Researcher: What is the target?

Modeller: It is the nucleoid-associated protein MuYL_4750 from Mucilaginibacter, or possibly one domain of it. The site is mostly helical, with methionines and other nonpolar side chains among charged and polar ones.

Researcher: The target sequence is: MFDKLMQAQQMAGAMKQKLDAITVTGTAEGGKITVTANASKVIQSVTIDEGFLKEADKEQLEELMVIAINKAMTQADTASQSEMAAVTKDMFGGMGGLF

The starting nanobody, numbered sequentially rather than by an antibody scheme, is: QVQLVESGGGLVQAGGSLRLSCAASGNIDNVFLTGWYRQTPGSQRELVATIPGVNYGPAGNTNYVDSVKGRFTISGDNAKNTVYLQMSSLKPEDTAVYYCNLIRLDLDGARFLSYWGQGTQVTVSS

Modelled complex:
């Protein structure tokens, strides 16, 4: 009987690859600031509306950036949790105290 | 690192109830599975109940060992990073040290990591 630990380690690698491939976004100011990240919480890009950039002051922009980043990180958490739950449903009961 | 602290154990009469808590702190990202195990002296640790990390709420897929089905309920509170075991209709056979276990996905190492609490004693007297 093959080791459940080895199977779990192979699954962890596949899970990481899946999370890396899932894109999420966080926005602020009606989409004038958009942060794109993946489900592994790697930020991939930031987009700021050109018109808004000309009108915003430094402090306002900084505060809205924090909002957009935190929303993107929350979406990354939601996406990763959903993906892990799907896998757990298929393998539940077989992964007991071997970890 | 993750730290797990169990509480809520104690001495209770047969037929009584207890609620165990497991509070998690530290790097609790990507929790895959959380569970309760129990152990008596001279025996191996036995799985009691599990709950998926993404669904610490009532919609999660929970699982129980047959001997506790209908009497024990595992649940979670995501806001408090805490998992509970509600134990009802307790029997002397439920006497054991109860341990919390948390499994998370370590993205840097692409592996699952397992963490254990120190345990909380539950004693059911007849």
């Amino acid at each position: 009987m093959f080791d459940k630990l080895m199977q779990a380690q192979q699954m962890a690698g596949a899970m990481k690859q899946k999370l890396d491939a899932i894109t999420v976004t966080g926005t602020a100011e009606g989409g004038k600031i958009t942060v794109t990240a993946n489900a592994s919480k790697v930020i991939q890009s930031v987009t700021i509306d050109e018109g808004f950039l000309k009108e915003a002051d430094k402090e306002q922009l900084e505060e809205l950036m924090v909002i957009a980043i935190n929303k993107a990180m929350t979406q990354a958490d939601t996406a990763s949790q959903s993906e892990m739950a799907a896998v757990t449903k298929d393998m539940f009961g077989g992964m007991g105290g071997l970890f | 690192q993750v730290q797990l602290v169990e509480s809520g154990g104690g001495l209770v009469q047969a037929g009584g109830s207890l609620r165990l808590s497991c509070a998690a702190s530290g790097n609790i990202d990507n929790v895959f599975l959380t569970g309760w195990y129990r152990q008596t002296p001279g025996s191996q640790r036995e799985l009691v109940a599990t709950i998926p990390g993404v669904n610490y709420g009532p919609a999660g897929n929970t699982n129980y060992v047959d001997s506790v089905k209908g009497r024990f309920t595992i649940s979670g509170d995501n806001a408090k990073n805490t998992v509970y075991l509600q134990m009802s209709s307790l029997k002397p056979e439920d006497t054991a040290v109860y341990y919390c276990n948390l499994i998370r996905l370590d993205l840097d190492g692409a592996r699952f990591l397992s963490y254990w609490g120190q345990g909380t004693q539950v004693t059911v007297s007849s």

How are replacements judged?

Modeller: Structures and effects on binding all come from a prediction model's view of the interface, not from measurement. Each design is compared with the template, the best design so far.

Researcher: What do p.Ile103Leu and p.Leu107Gln do in CDR3?

Modeller: They are predicted to weaken binding, so the template stays. In it, Ile103 lies against the target's Phe99, and Leu107 against its Lys16 and Ser40. The new design has no reliable pose, so either the altered branching or the added polarity could be responsible.

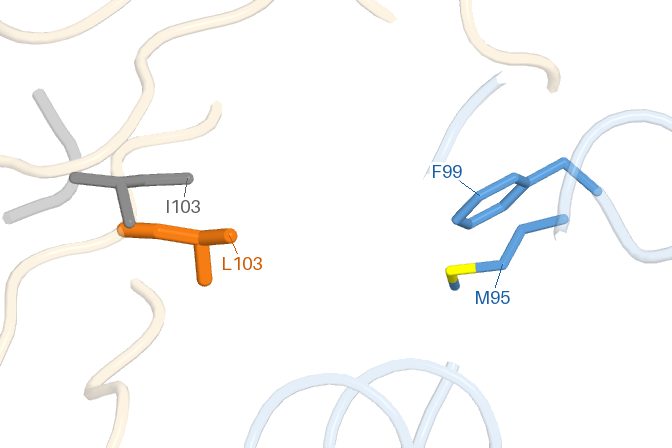
Replacement p.Ile103Leu near target Met95 and Phe99, with the old side chain gray, the new one orange and target residues blue. In every panel, a dashed line is a polar contact in that particular model; the discussion ignores those that don't recur across predictions.

Researcher: And p.Thr50Asn in CDR2 with p.Phe112Tyr in CDR3?

Modeller: The pair is predicted to be tolerated, without gain, and is not kept. Thr50 rests on target Phe92, whereas asparagine only grazes Gly93. Phe112 meets target Ala8, Met11, Ala12, Met95 and Phe99, while tyrosine retains just Ala12. The contacts don't explain why these losses cost so little.

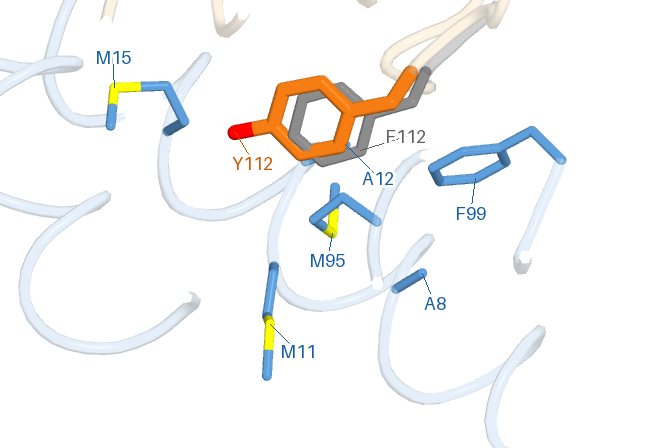
Replacement p.Phe112Tyr with target Ala8, Met11, Ala12, Met15, Met95 and Phe99.

Researcher: What about p.Asp29Ser in CDR1?

Modeller: It ranks about the same, leaving the template unchanged. Aspartate only brushes target Lys41, and serine has no lasting contact, which suggests the charge contributes little.

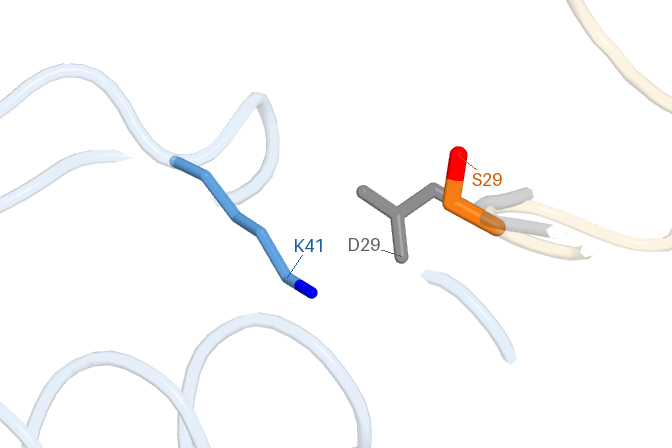
Replacement p.Asp29Ser with target Lys41.

Researcher: How do p.Leu105Trp and p.Ser114Asp fare in CDR3?

Modeller: This design is more likely to bind, by the model, and becomes the template. Leu105 touches target Ala12, Met15 and Met84. Tryptophan keeps these and adds Lys16 and Leu19, its broad ring plausibly covering more nonpolar surface. Ser114 lies by target Phe99, while aspartate lies by Leu5.

The pose also shifts: binder Leu33 and Ile103 reach target Lys4, and binder Leu107 trades Lys16 for Lys41. This comparison cannot divide the credit between the replacements.

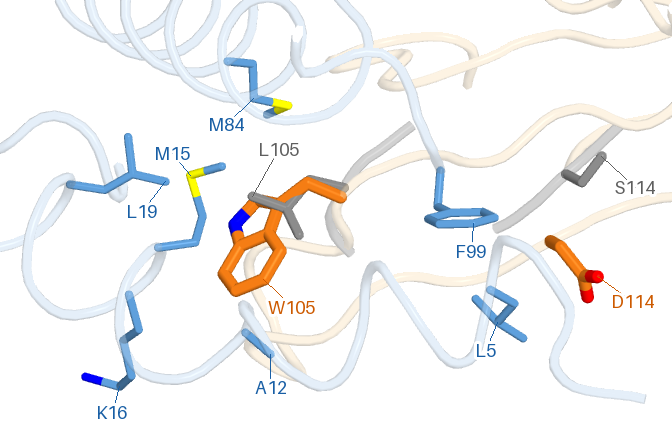
Replacements p.Leu105Trp and p.Ser114Asp with target Leu5, Ala12, Met15, Lys16, Leu19, Met84 and Phe99.

Researcher: What happens with p.Asn30Tyr in CDR1 plus p.Asp114Ile?

Modeller: The design ranks far worse and is dropped. In the template, Asn30 hydrogen-bonds to target Ser80 and Asp114 sits against Leu5. No dependable pose emerges with the replacements. Tyrosine may be too bulky, or position 114 may need polarity despite its nonpolar neighbour.

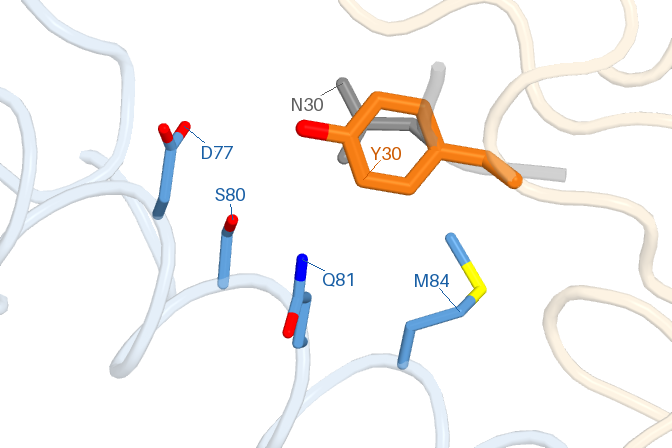
Replacement p.Asn30Tyr with target Asp77, Ser80, Gln81 and Met84.

Researcher: And p.Asp29Phe?

Modeller: Predicted binding is essentially unchanged, so aspartate stays. Neither side chain makes steady contact with the target here, which fits the lack of effect.

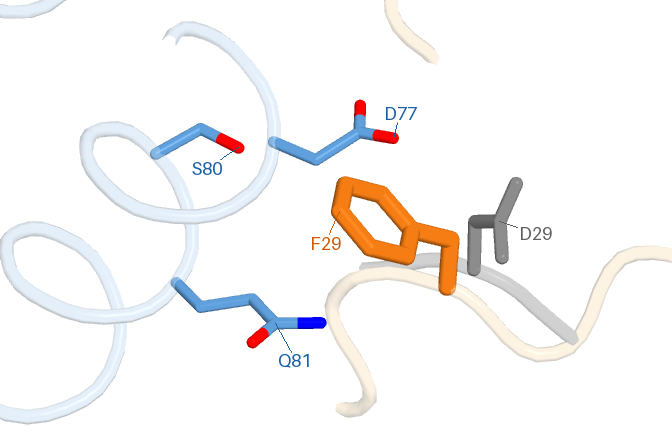
Replacement p.Asp29Phe with target Asp77, Ser80 and Gln81.

Researcher: What about p.Gly53Ala in CDR2 together with p.Asp114Ile?

Modeller: They are predicted to be very damaging, and the template stands. Gly53 has no stable target contact, Asp114 adjoins target Leu5, and the new pose is uncertain. Isoleucine at 114 is common to this design and the one with Tyr30, making it a suspect. However, glycine permits backbone shapes that alanine resists, so that replacement could matter too.

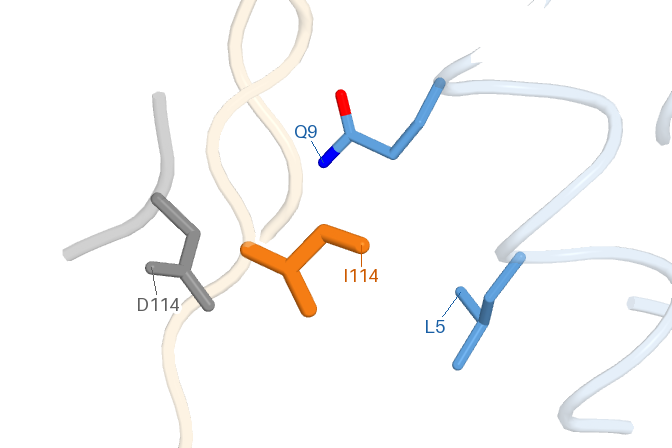
Replacement p.Asp114Ile with target Leu5 and Gln9.

Researcher: What does p.Asn30Leu do?

Modeller: It is predicted to strengthen binding, and Leu30 joins the template. Asparagine's hydrogen bond to target Ser80 gives way to packing against Ser80, Gln81 and Met84. Leucine is similar in size but nonpolar, so covering this stretch of helix seems worth more than the bond.

Elsewhere, binder Phe32 and Phe112 gain target Met11, Phe32 loses Val87, and binder Pro52 moves from Thr88 to Phe92.

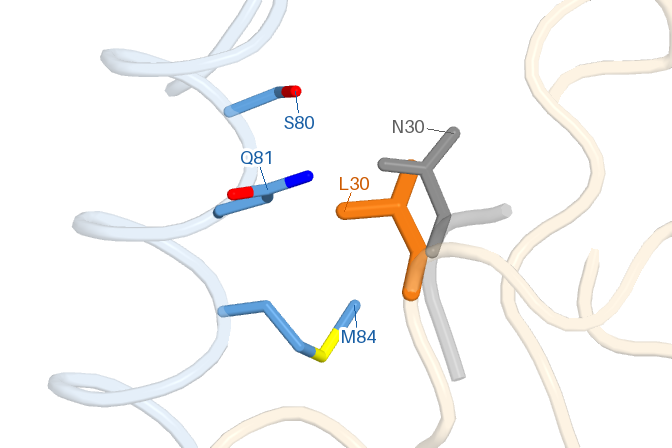
Replacement p.Asn30Leu with target Ser80, Gln81 and Met84.

Researcher: And p.Leu30Trp?

Modeller: By the model, that is far less likely to bind, so leucine stays. Leucine fits against target Ser80, Gln81 and Met84, whereas the tryptophan design finds no convincing pose. Together with the Tyr30 design, this suggests too little room for a large ring.

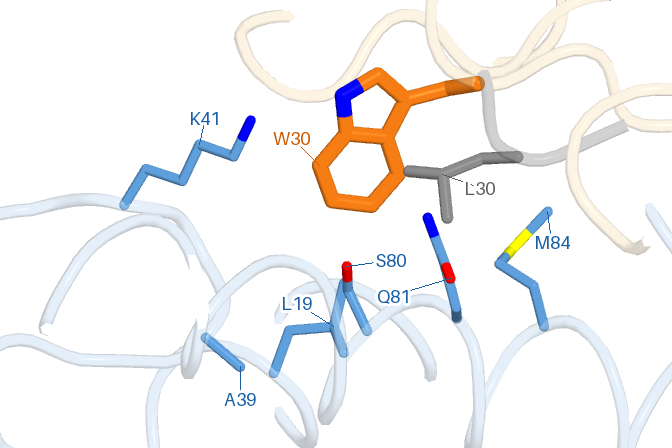
Replacement p.Leu30Trp with target Leu19, Ala39, Lys41, Ser80, Gln81 and Met84.

Researcher: How does p.Leu33Ala in CDR1 fare?

Modeller: It is predicted to weaken binding greatly and is discarded. Leu33 touches target Lys4 and Phe92, and with alanine the model cannot place the binder reliably. A methyl group is probably too short to replace that nonpolar packing.

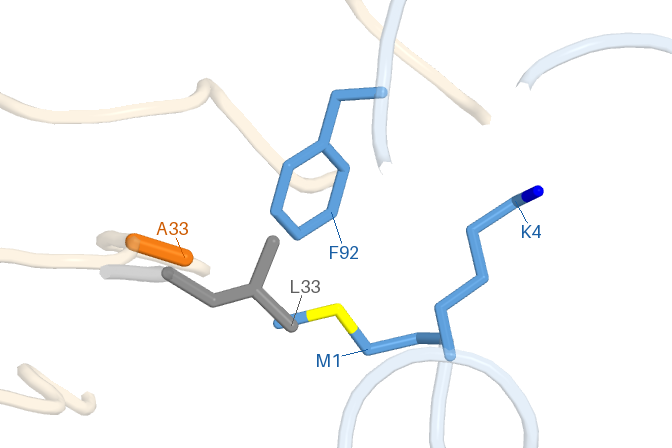
Replacement p.Leu33Ala with target Met1, Lys4 and Phe92.

Researcher: What about p.Tyr56Ser in CDR2 with p.Phe112Gln?

Modeller: That design ranks much worse, and neither replacement is kept. Tyr56 only skims target Met84, but Phe112 lies along Ala8, Gln9, Met11 and Ala12, with a backbone hydrogen bond to Gln9. The new pose is unresolved. Losing the ring at 112 seems the likelier cause, given that the earlier design with tyrosine there is tolerated, but neither replacement is isolated.

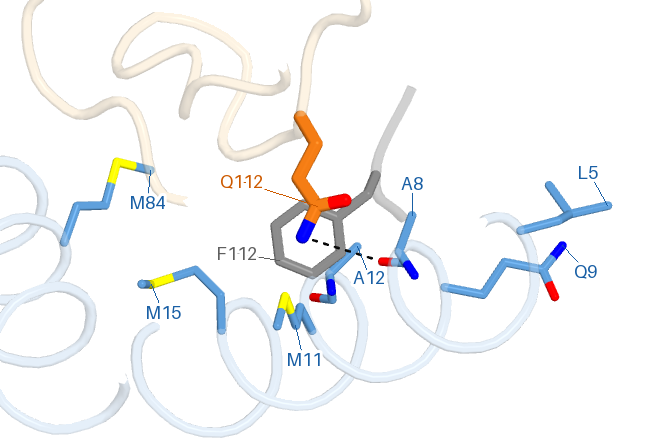
Replacement p.Phe112Gln with target Leu5, Ala8, Gln9, Met11, Ala12, Met15 and Met84.

Researcher: And p.Ala110Trp with p.Arg111Phe in CDR3?

Modeller: The predicted damage is severe, so the template remains. Ala110 sits against target Lys16, and Arg111 lightly touches Gln9 and Ala12. The replacements leave no trustworthy pose. Adjacent bulky rings might crowd the helix or reshape the loop, and losing arginine's charge could also matter.

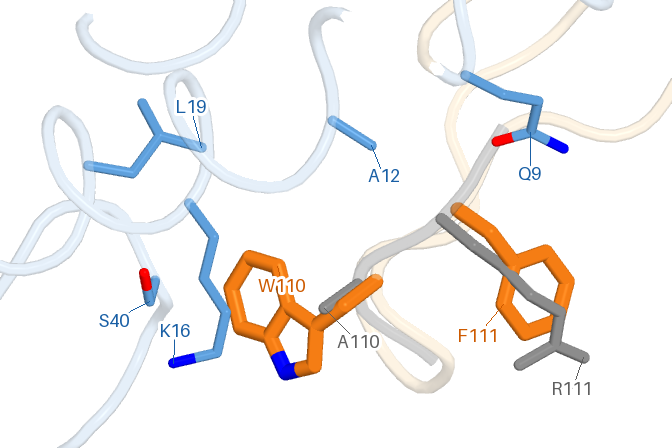
Replacements p.Ala110Trp and p.Arg111Phe with target Gln9, Ala12, Lys16, Leu19 and Ser40.

Researcher: What comes of p.Leu33Trp plus p.Ile103Gln?

Modeller: This design is much less likely to bind, by the model, and is set aside. In the template, Leu33 meets target Lys4 and Phe92, while Ile103 meets Lys4 and Leu5. No clear pose remains to separate the effects. Tryptophan may overfill the space, or glutamine may be too polar beside Leu5.

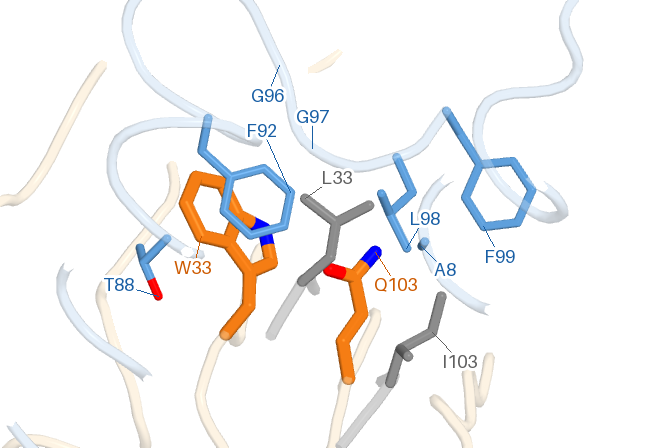
Replacements p.Leu33Trp and p.Ile103Gln with target Ala8, Thr88, Phe92, Gly96, Gly97, Leu98 and Phe99.

Researcher: How about p.Phe32His in CDR1 with p.Arg111Gly?

Modeller: They rank far worse and are not carried forward. Phe32 nestles among target Ala8, Met11, Met84, Thr88, Met91 and Phe92, while Arg111 makes only glancing contact. The new design lacks a credible pose. Polar histidine probably suits that greasy patch poorly, though glycine could also loosen CDR3.

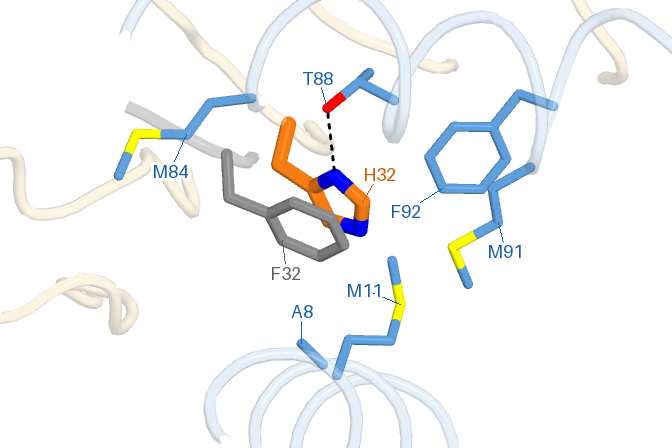
Replacement p.Phe32His with target Ala8, Met11, Met84, Thr88, Met91 and Phe92.

Researcher: What does the reversion p.Trp105Leu do?

Modeller: It is predicted to weaken binding, so tryptophan stays. Leucine keeps target Met15 and Met84 but gives up Ala12, Lys16 and Leu19. Binder Leu107 also loses target Lys41, binder Trp116 picks up Met1, and binder Asp29 comes near the like-charged target Asp77. Because Asp114 is unchanged, this shows that Trp105 itself helps the prediction, probably through its wider reach.

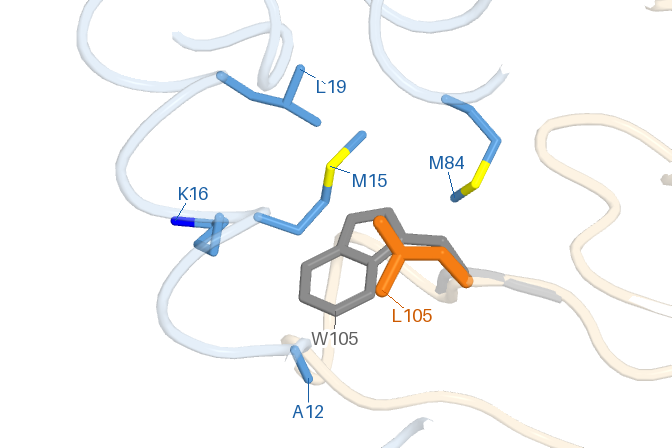
Replacement p.Trp105Leu with target Ala12, Met15, Lys16, Leu19 and Met84.

Researcher: And p.Asp29Phe with p.Gly109Glu in CDR3?

Modeller: The pair is predicted to be advantageous and enters the template. Asp29 has no steady contact, but phenylalanine now rests on target Asp77 and Gln81. Binder Pro52 also regains target Thr88. Neither glycine nor glutamate at 109 holds a contact.

The ring's packing, with a negative charge removed near Asp77, could explain the gain. Yet p.Asp29Phe alone is neutral in the earlier template with Asn30, so Leu30 may enable it, or Glu109 may act indirectly.

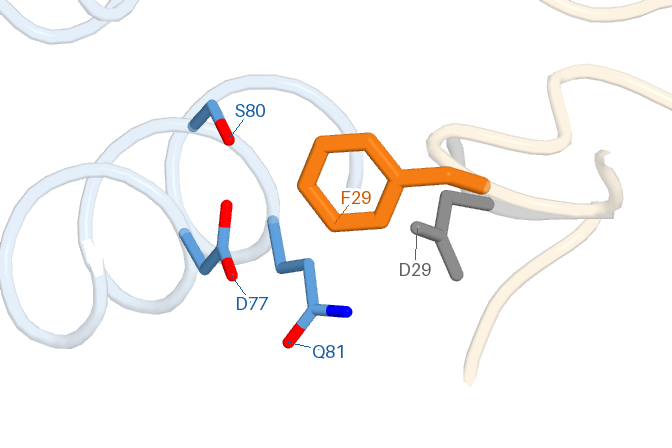
Replacement p.Asp29Phe with target Asp77, Ser80 and Gln81.

Researcher: Which design is best overall?

Modeller: The one combining p.Asp29Phe, p.Asn30Leu, p.Leu105Trp, p.Gly109Glu and p.Ser114Asp. It ranks far better than the start, and its predicted interface is confident.

Its sequence is: QVQLVESGGGLVQAGGSLRLSCAASGNIFLVFLTGWYRQTPGSQRELVATIPGVNYGPAGNTNYVDSVKGRFTISGDNAKNTVYLQMSSLKPEDTAVYYCNLIRWDLDEARFLDYWGQGTQVTVSS

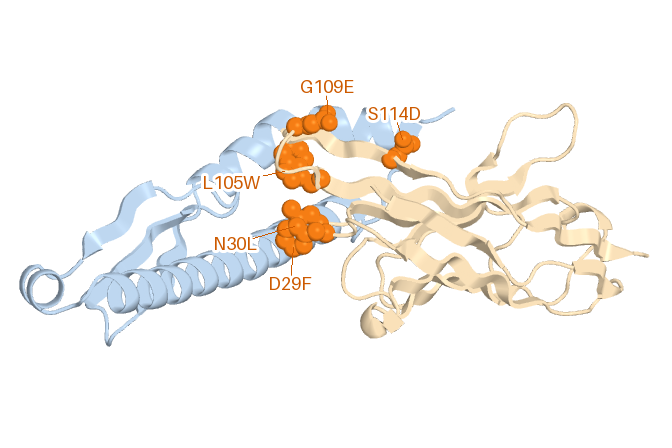
The whole final complex, with the target pale blue, the binder pale orange and side chains that differ from the start as orange spheres.

Researcher: What does this target want from a binder?

Modeller: The predictions favor well-fitted nonpolar side chains from CDR1 and CDR3. The clearest evidence is for a broad tryptophan at 105 across target Ala12, Met15, Lys16, Leu19 and Met84, a medium-sized leucine at 30 against Ser80, Gln81 and Met84, and another leucine at 33 against Lys4 and Phe92.

Paired replacements give less certain support to aromatic rings at 32 and 112 near target Met11, aliphatic side chains at 103 and 107, a small residue at 110 and aspartate at 114. Phe29 with Glu109 is favored in the Leu30 template.

The predictions argue against shrinking 33 or 105 and against a large ring at 30. More tentatively, they discourage polar side chains at 32 or 103, glutamine at 112, bulky rings together at 110 and 111, and isoleucine at 114.